Biochemist: The target is a bacterial DUF1284 domain-containing protein, and the binder is an 85-residue minibinder.

Target sequence: MKDLSRRTVLKLGTVGLAGSALPALSSGSENTSKACDGLCNAALTLRAHQLLSVVCVLGGANCPLIESGKAKEILQRLGSDPTTAIRLMSNADEIPHYTKLGPSAKVSQDAQEVLNRKRDLDVLQRLGLAPGDTRRARYLYELLFKRIETLKGICAHDTQGWEGCPLAKSGAYERVRAKGWKTVVYLRTNQEREQYRRRSVQSADKDERLFVRPHHLMCLSCWYAGGKNRSPRSNDTLFEIWQRIRREPDVSITLVEGTCMACDCCDGFHPANGRCVHSCGLIRDYKKDLDVFQKLGLMPGATMKARELFALLFQRIPSTRDICAYGDGIERSEEWKICSGPDGNPGYAATRQTGIFN

Starting binder: MRRPRQLVERLYYRLRRLQYHGASRRQLAVFLRDIVEDLEEVIDVVDDVEENSDDPAELRDAEEVWQFALSVFQEFLRFARAELA

Folding the sequences together gives this model.
């Protein structure tokens, strides 16, 4: 096979896998940018009130305001593909094929449909969204549970003729909300995440090269070493990576854009495409990664010994304030309650003085 | 050769994750699409350097990147065949 063109080698390899064992991918994605990942797949179109009603159904209330087959379909999608794009609609939106609103005056005058039209708008109002807004399912359920603490004023009213759903006071919504949005939308079961964690720990211990996203170099320094924490965390394997670096200061680290080996067990790691799907921290953490790359003068794929990489980090980035201060450092998210990165993390400062290997 | 090398390093990392965790048929199909697209870009740059450069260091760098790309591609094919068997 001497002197085949590089494209011929690529073509021959792909034909060798062209058996029927691999699922066909859309021909549209063949010419499309990779930027259009799970958000460009078939959107799940919902009336905004349906977003709310399936939570009650999950909580054991047979909500009469959503058809049971539809509720089951939605819940199955949320538990199997939480990256599903959800397009929210109401009878006031621009989507003409919502034929259940039909031209019939009877449909528009049905008391249940009138209540549901109001419930659509009540949900949208509280979420700060408009008809046609499309978001990932995970984002919507985090937002729903943040903004809608109870069904009062949406599913039940104190006004005669608007008493609403007889199950609105059952507590089903509030019980699911108290357990958290992860009971509605999840990527993997806890058992699956534990399997990923065990494998990631083995990888950190034994692989010749560690794959780390840049802001995690700072988190290692904040949390461990001079930060003085000495226990693993359930949602990452940073402790185990730090233990490897202490044992082998010359281990090779390859810096990556996006999720890294420490992310494998994180509830926001999507195993099918390797992306982070956290809605609250996604932009900030990806920006931190690129900010660190910029300040170090490195690009994704850069490989260095850990000893050299941390020396460079501490030379170029004297404070976590330089990276972690989102929105000039004045605004805080709940995520900052566990660290002082935006304010200049003292663990990072201590690690910078004494080294990562303590 | 910086960008082509970065594309190949990212593919290598992604392949290692698939090898470590195992891969479904859909994951293999997605990776196949992605590696073909990325390697077409790598080939464009490598071929352009080979056709238009007289700098021996640049020619060596392009060939090194291609050999790395080829090794990642061959490793993926071996892995995919094992997963599908």

What is the site like?

Structural biologist: It spans helices, strands and loops, mixing hydrophobic and charged side chains. The starting binder has no convincing placement there. Structures and outcomes alike are computed, not measured, with each change judged by how a prediction rates the interface.

Biochemist: What happens with glutamine 6 to arginine and tyrosine 13 to histidine, in the binder's first helix?

Structural biologist: Predicted affinity is essentially unchanged. Neither version docks reliably, so there are no contacts to compare. The starting design remains the incumbent, our running best.

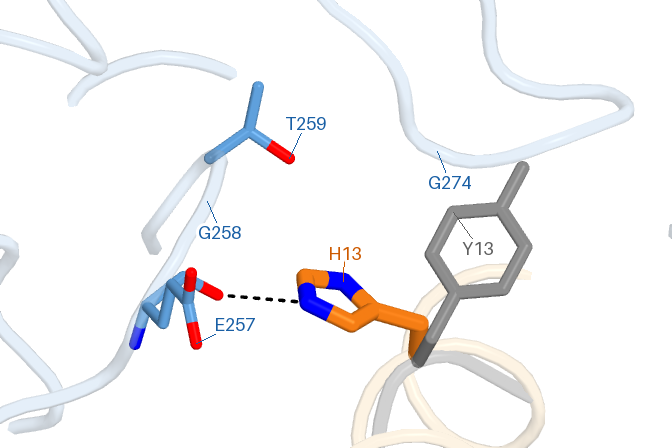
Tyrosine 13 to histidine near target Glu257, Thr259 and Gly274, with the old binder laid onto the new pose, the old side chain gray, the new one orange and target residues blue. These views use one predicted model apiece and draw its polar contacts as dashes; a bond that most other predictions lack is treated as absent in the text.

Biochemist: And tyrosine 12 to aspartate with tyrosine 20 to arginine, in that same helix?

Structural biologist: The modelled interaction gets much stronger, and a defined pose appears. Binder Asp12 forms a salt bridge with target Arg209. Binder Arg20 bridges to target Asp207 and Asp264, hydrogen-bonds to Ser203 and lies against Arg199. Each swap supplies a complementary charge that tyrosine lacks, though their shares can't be separated. This mutant becomes the incumbent.

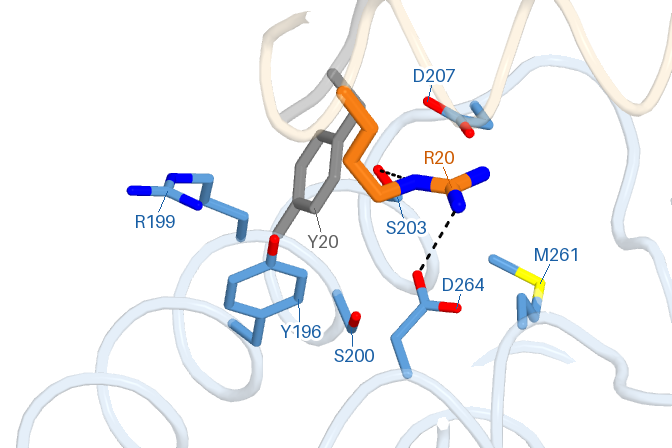
Tyrosine 20 to arginine, with target Arg199, Ser203, Asp207 and Asp264.

Biochemist: In the second helix, what about leucine 28 to tyrosine and alanine 29 to valine?

Structural biologist: That scores below the incumbent. Binder Leu28 rests on target Leu22, whereas tyrosine finds no lasting partner. Binder Ala29 fits against target Pro23 and Leu25, but valine only grazes Leu22 and Ala24. This hydrophobic loop may have little room for extra bulk.

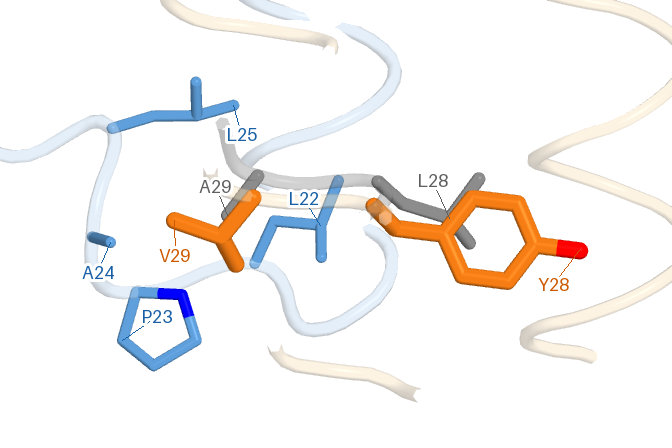
Leucine 28 to tyrosine and alanine 29 to valine, with target Leu22, Pro23, Ala24 and Leu25.

Biochemist: How do arginine 17 to lysine and valine 36 to leucine fare?

Structural biologist: Predicted affinity falls sharply, and the pose becomes uncertain. In the incumbent, binder Arg17 hydrogen-bonds to target Thr259 and the Cys260 backbone, pairs with Asp264 and leans on Phe269. Lysine keeps the charge but lacks the flat guanidinium group that can donate hydrogen bonds in several directions. Binder Val36, in the second helix, meets target Leu10 and Thr14, where leucine might crowd. Either swap could be responsible.

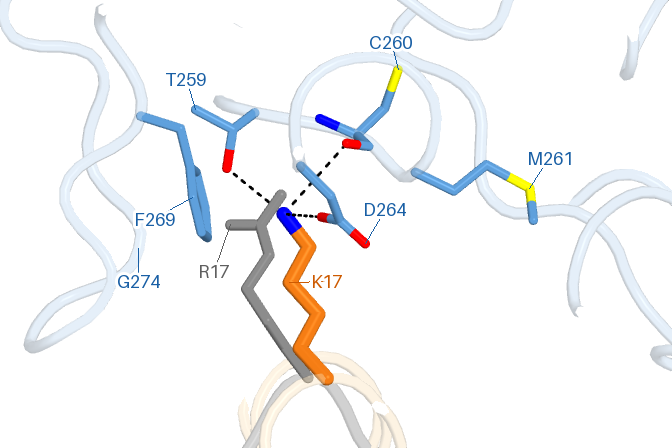
Arginine 17 to lysine, with target Thr259, Cys260, Asp264 and Phe269.

Biochemist: Take arginine 20 to tyrosine, with leucine 70 to methionine in the third helix.

Structural biologist: This is expected to be a much weaker binder. Binder Tyr20 still touches target Ser203, but the salt bridges to Asp207 and Asp264 are gone, as is the one from binder Asp12 to target Arg209. Binder Met70 makes fuller contact with target Val9 than leucine does, so the lost charge pairing is the likelier cause.

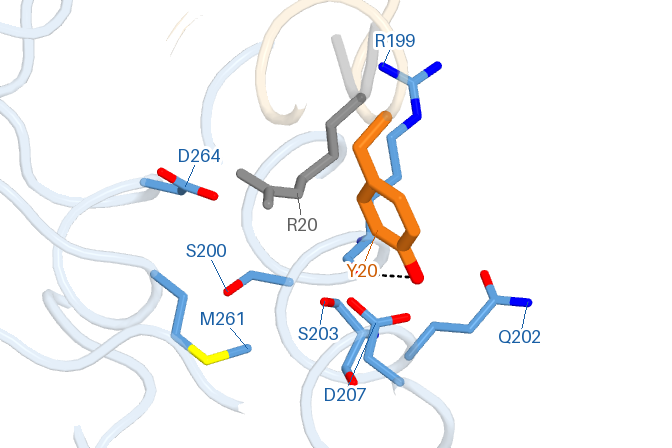
Arginine 20 to tyrosine, with target Arg199, Ser203, Asp207 and Asp264.

Biochemist: What does tyrosine 13 to histidine do alongside phenylalanine 68 to arginine?

Structural biologist: The predicted effect is positive, and the incumbent now carries both swaps. Binder His13 gives up tyrosine's hydrogen bond to the target's Thr259 backbone, keeps Phe211 and Val256, and adds Cys260. The smaller ring may let the helix settle differently: binder Arg2, Gln6 and Glu9 now reach target Met299, Pro300 and Thr254, respectively, although binder Asp12 loses its salt bridge. In the third helix, binder Phe68 has no stable contact, and its replacement sits near the like-charged target Arg209, which doesn't explain a gain.

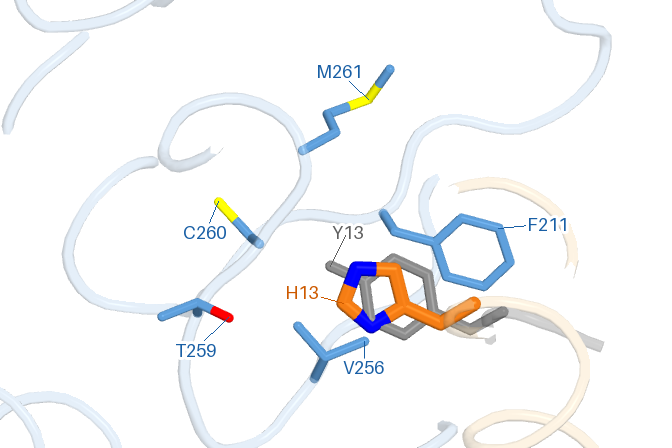
Tyrosine 13 to histidine, with target Phe211, Val256, Thr259 and Cys260.

Biochemist: From there, what about arginine 20 to tyrosine with leucine 70 to valine?

Structural biologist: The modelled interaction gets far weaker. Binder Tyr20 hydrogen-bonds to target Asp207, but a neutral hydroxyl is probably a poor substitute for arginine's salt bridges to Asp207 and Asp264. Binder Val70 loses only leucine's glancing touch on target Val9. Two large drops sharing Tyr20 suggest that arginine matters here, though position 70 changes in both.

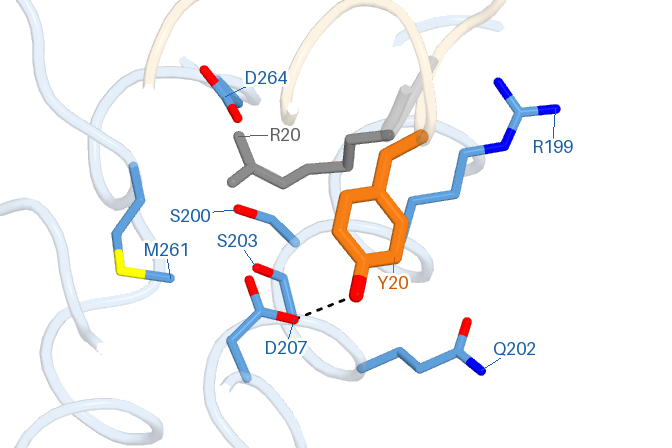
Arginine 20 to tyrosine, with target Ser203, Asp207 and Asp264.

Biochemist: And glutamate 9 to leucine with alanine 80 to serine?

Structural biologist: Predicted affinity falls. Binder Glu9, in the first helix, pairs with target Arg209 and contacts Thr254 and Gly301. Leucine lies against Pro300 and Gly301 but cannot form a salt bridge. In the third helix, binder Ser80 keeps alanine's contact with target Leu17, though a hydroxyl may suit that greasy neighbor less. Both swaps could contribute.

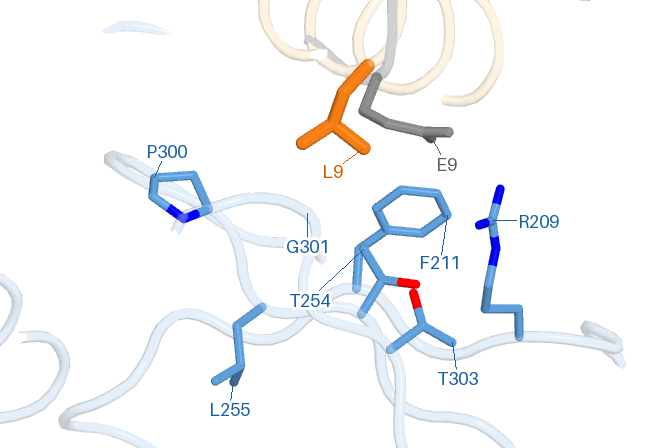
Glutamate 9 to leucine, with target Arg209, Thr254, Pro300 and Gly301.

Biochemist: What follows from glutamate 9 to arginine and aspartate 12 to lysine?

Structural biologist: The mutant scores far below the incumbent and has no dependable pose. Binder Glu9 can no longer pair with target Arg209, and binder Asp12, beside target Phe211, turns positive too. Repulsion from Arg209 is a plausible reason.

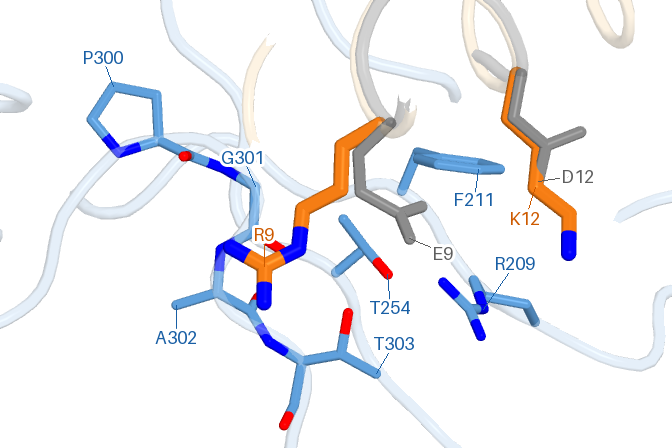
Glutamate 9 to arginine and aspartate 12 to lysine, laid onto the earlier pose, with target Arg209, Phe211 and Thr254.

Biochemist: How about arginine 16 to tyrosine and alanine 80 to leucine?

Structural biologist: The predicted effect is strongly negative. Binder Tyr16 keeps arginine's contact with target Phe211 and adds a hydrogen bond to Asp207, while binder Leu80 still meets target Leu17, so these contacts don't explain the drop. The bulkier side chains may shift the binder, since its Glu9 leaves target Thr254 and its Arg20 loses a backbone hydrogen bond to target Arg199.

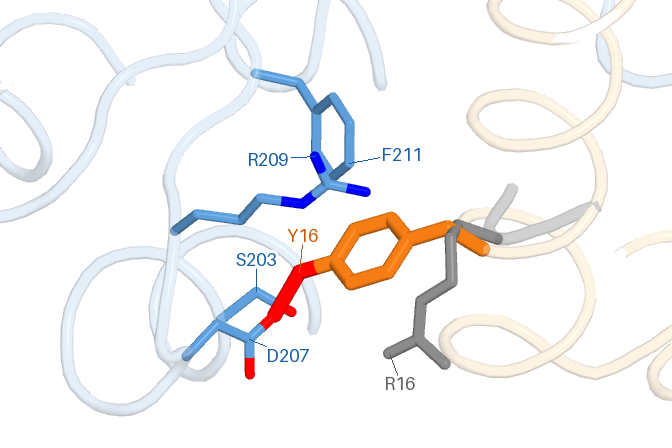
Arginine 16 to tyrosine, with target Asp207, Arg209 and Phe211.

Biochemist: What of histidine 13 to tyrosine with arginine 68 to leucine?

Structural biologist: The modelled interaction gets weaker. Binder Tyr13 retains histidine's neighbors and adds hydrogen bonds to the target backbone at Thr259 and Met261, while binder Leu68 has no persistent partner. However, binder Gln6 and Glu9 slip off target Pro300 and Thr254. Extra hydrogen bonds may not make up for a helix that sits less snugly.

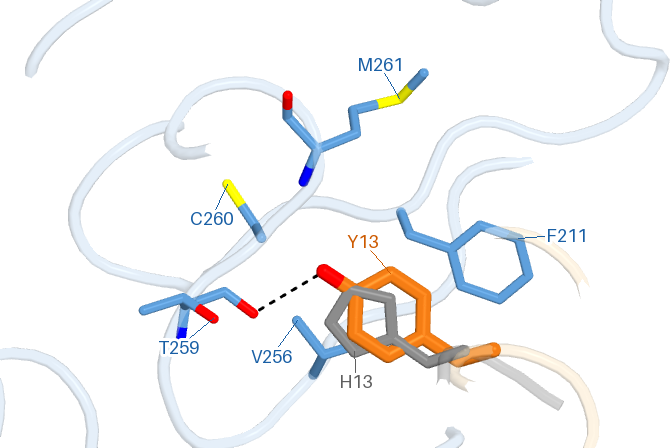
Histidine 13 to tyrosine, with target Phe211, Val256, Thr259 and Met261.

Biochemist: And glutamine 6 to aspartate with histidine 21 to glutamate?

Structural biologist: Predicted affinity falls steeply, leaving no trustworthy pose. In the incumbent, binder His21 nestles against target Tyr196 and hydrogen-bonds to Arg199 and Asp264. Glutamate would bring a negative charge beside Asp264, probably disturbing that network. Aspartate might also suit target Pro300 less than binder Gln6 does, so the cause stays uncertain.

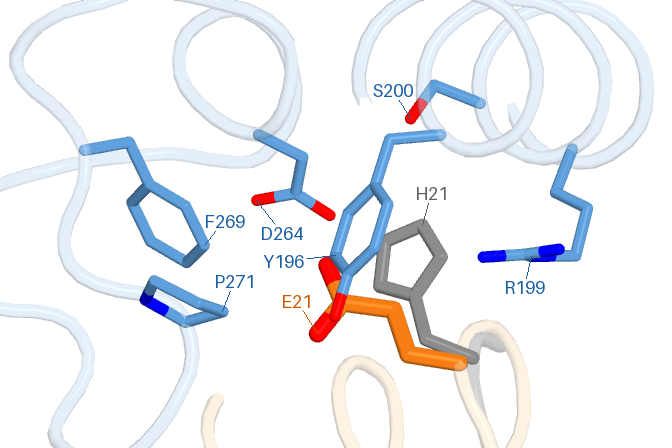
Histidine 21 to glutamate, laid onto the earlier pose, with target Tyr196, Arg199 and Asp264.

Biochemist: What happens with histidine 13 to tyrosine and arginine 68 to aspartate?

Structural biologist: It is expected to be a weaker binder. Binder Asp68 removes the like charge near target Arg209 but gains no regular contact. Binder Tyr13 hydrogen-bonds to the target's Thr259 backbone and loses Cys260, while binder Gln6 and Glu9 again lose their hold on target Pro300 and Thr254. That pattern points toward histidine, but its effect in a docked binder is never separated from position 68.

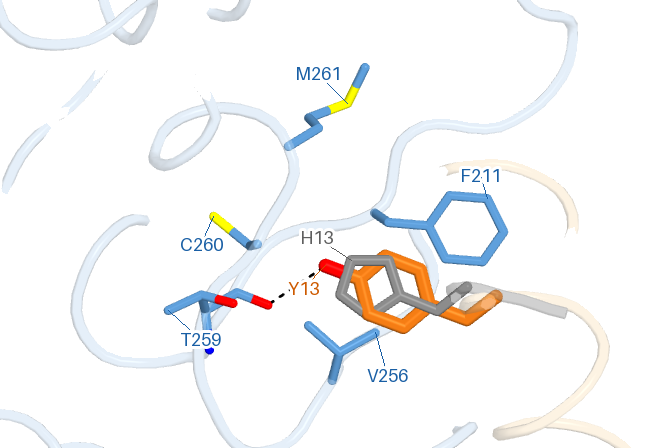
Histidine 13 to tyrosine, with target Phe211, Val256, Thr259 and Cys260.

Biochemist: Which design is best overall?

Structural biologist: The incumbent with Asp12, His13, Arg20 and Arg68. Its interface is confidently modelled, and its predicted affinity is far above the start's.

Final binder: MRRPRQLVERLDHRLRRLQRHGASRRQLAVFLRDIVEDLEEVIDVVDDVEENSDDPAELRDAEEVWQRALSVFQEFLRFARAELA

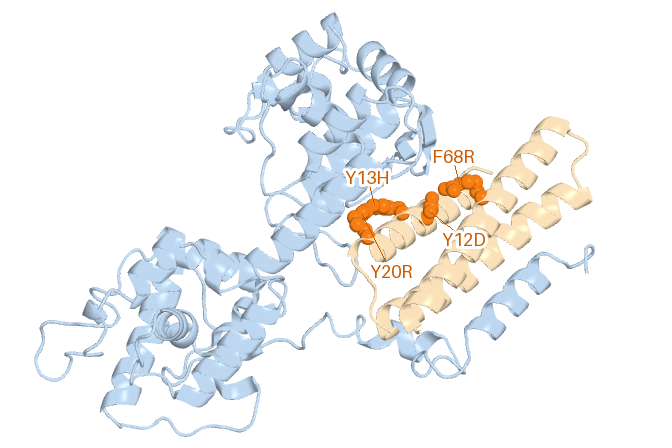
The final complex, with the target pale blue, the binder pale orange and side chains that differ from the start as orange spheres.

Biochemist: So what does this target want?

Structural biologist: The predictions favor a first helix with matched charges: acidic side chains at binder positions 9 and 12, near target Arg209, and arginines at 17 and 20, serving target Asp264 and, from position 20, Asp207. They also favor binder His21 in that network, Arg16 against target Phe211, and His13 together with Arg68.

On the other helices, modest hydrophobic residues, binder Leu28, Ala29, Val36 and Ala80, suit the target's leucine-rich stretch. Binder Asp44, Asp47, Glu50 and Glu63 pair with target Arg6 or Arg7, though no mutant tests them.

Since the swaps come in pairs, each preference is an inference. On the binder, the predictions argue against positive charges at 9 and 12, lysine at 17, tyrosine at 16 or 20, an acid at 21, and added bulk against the target's hydrophobic surface.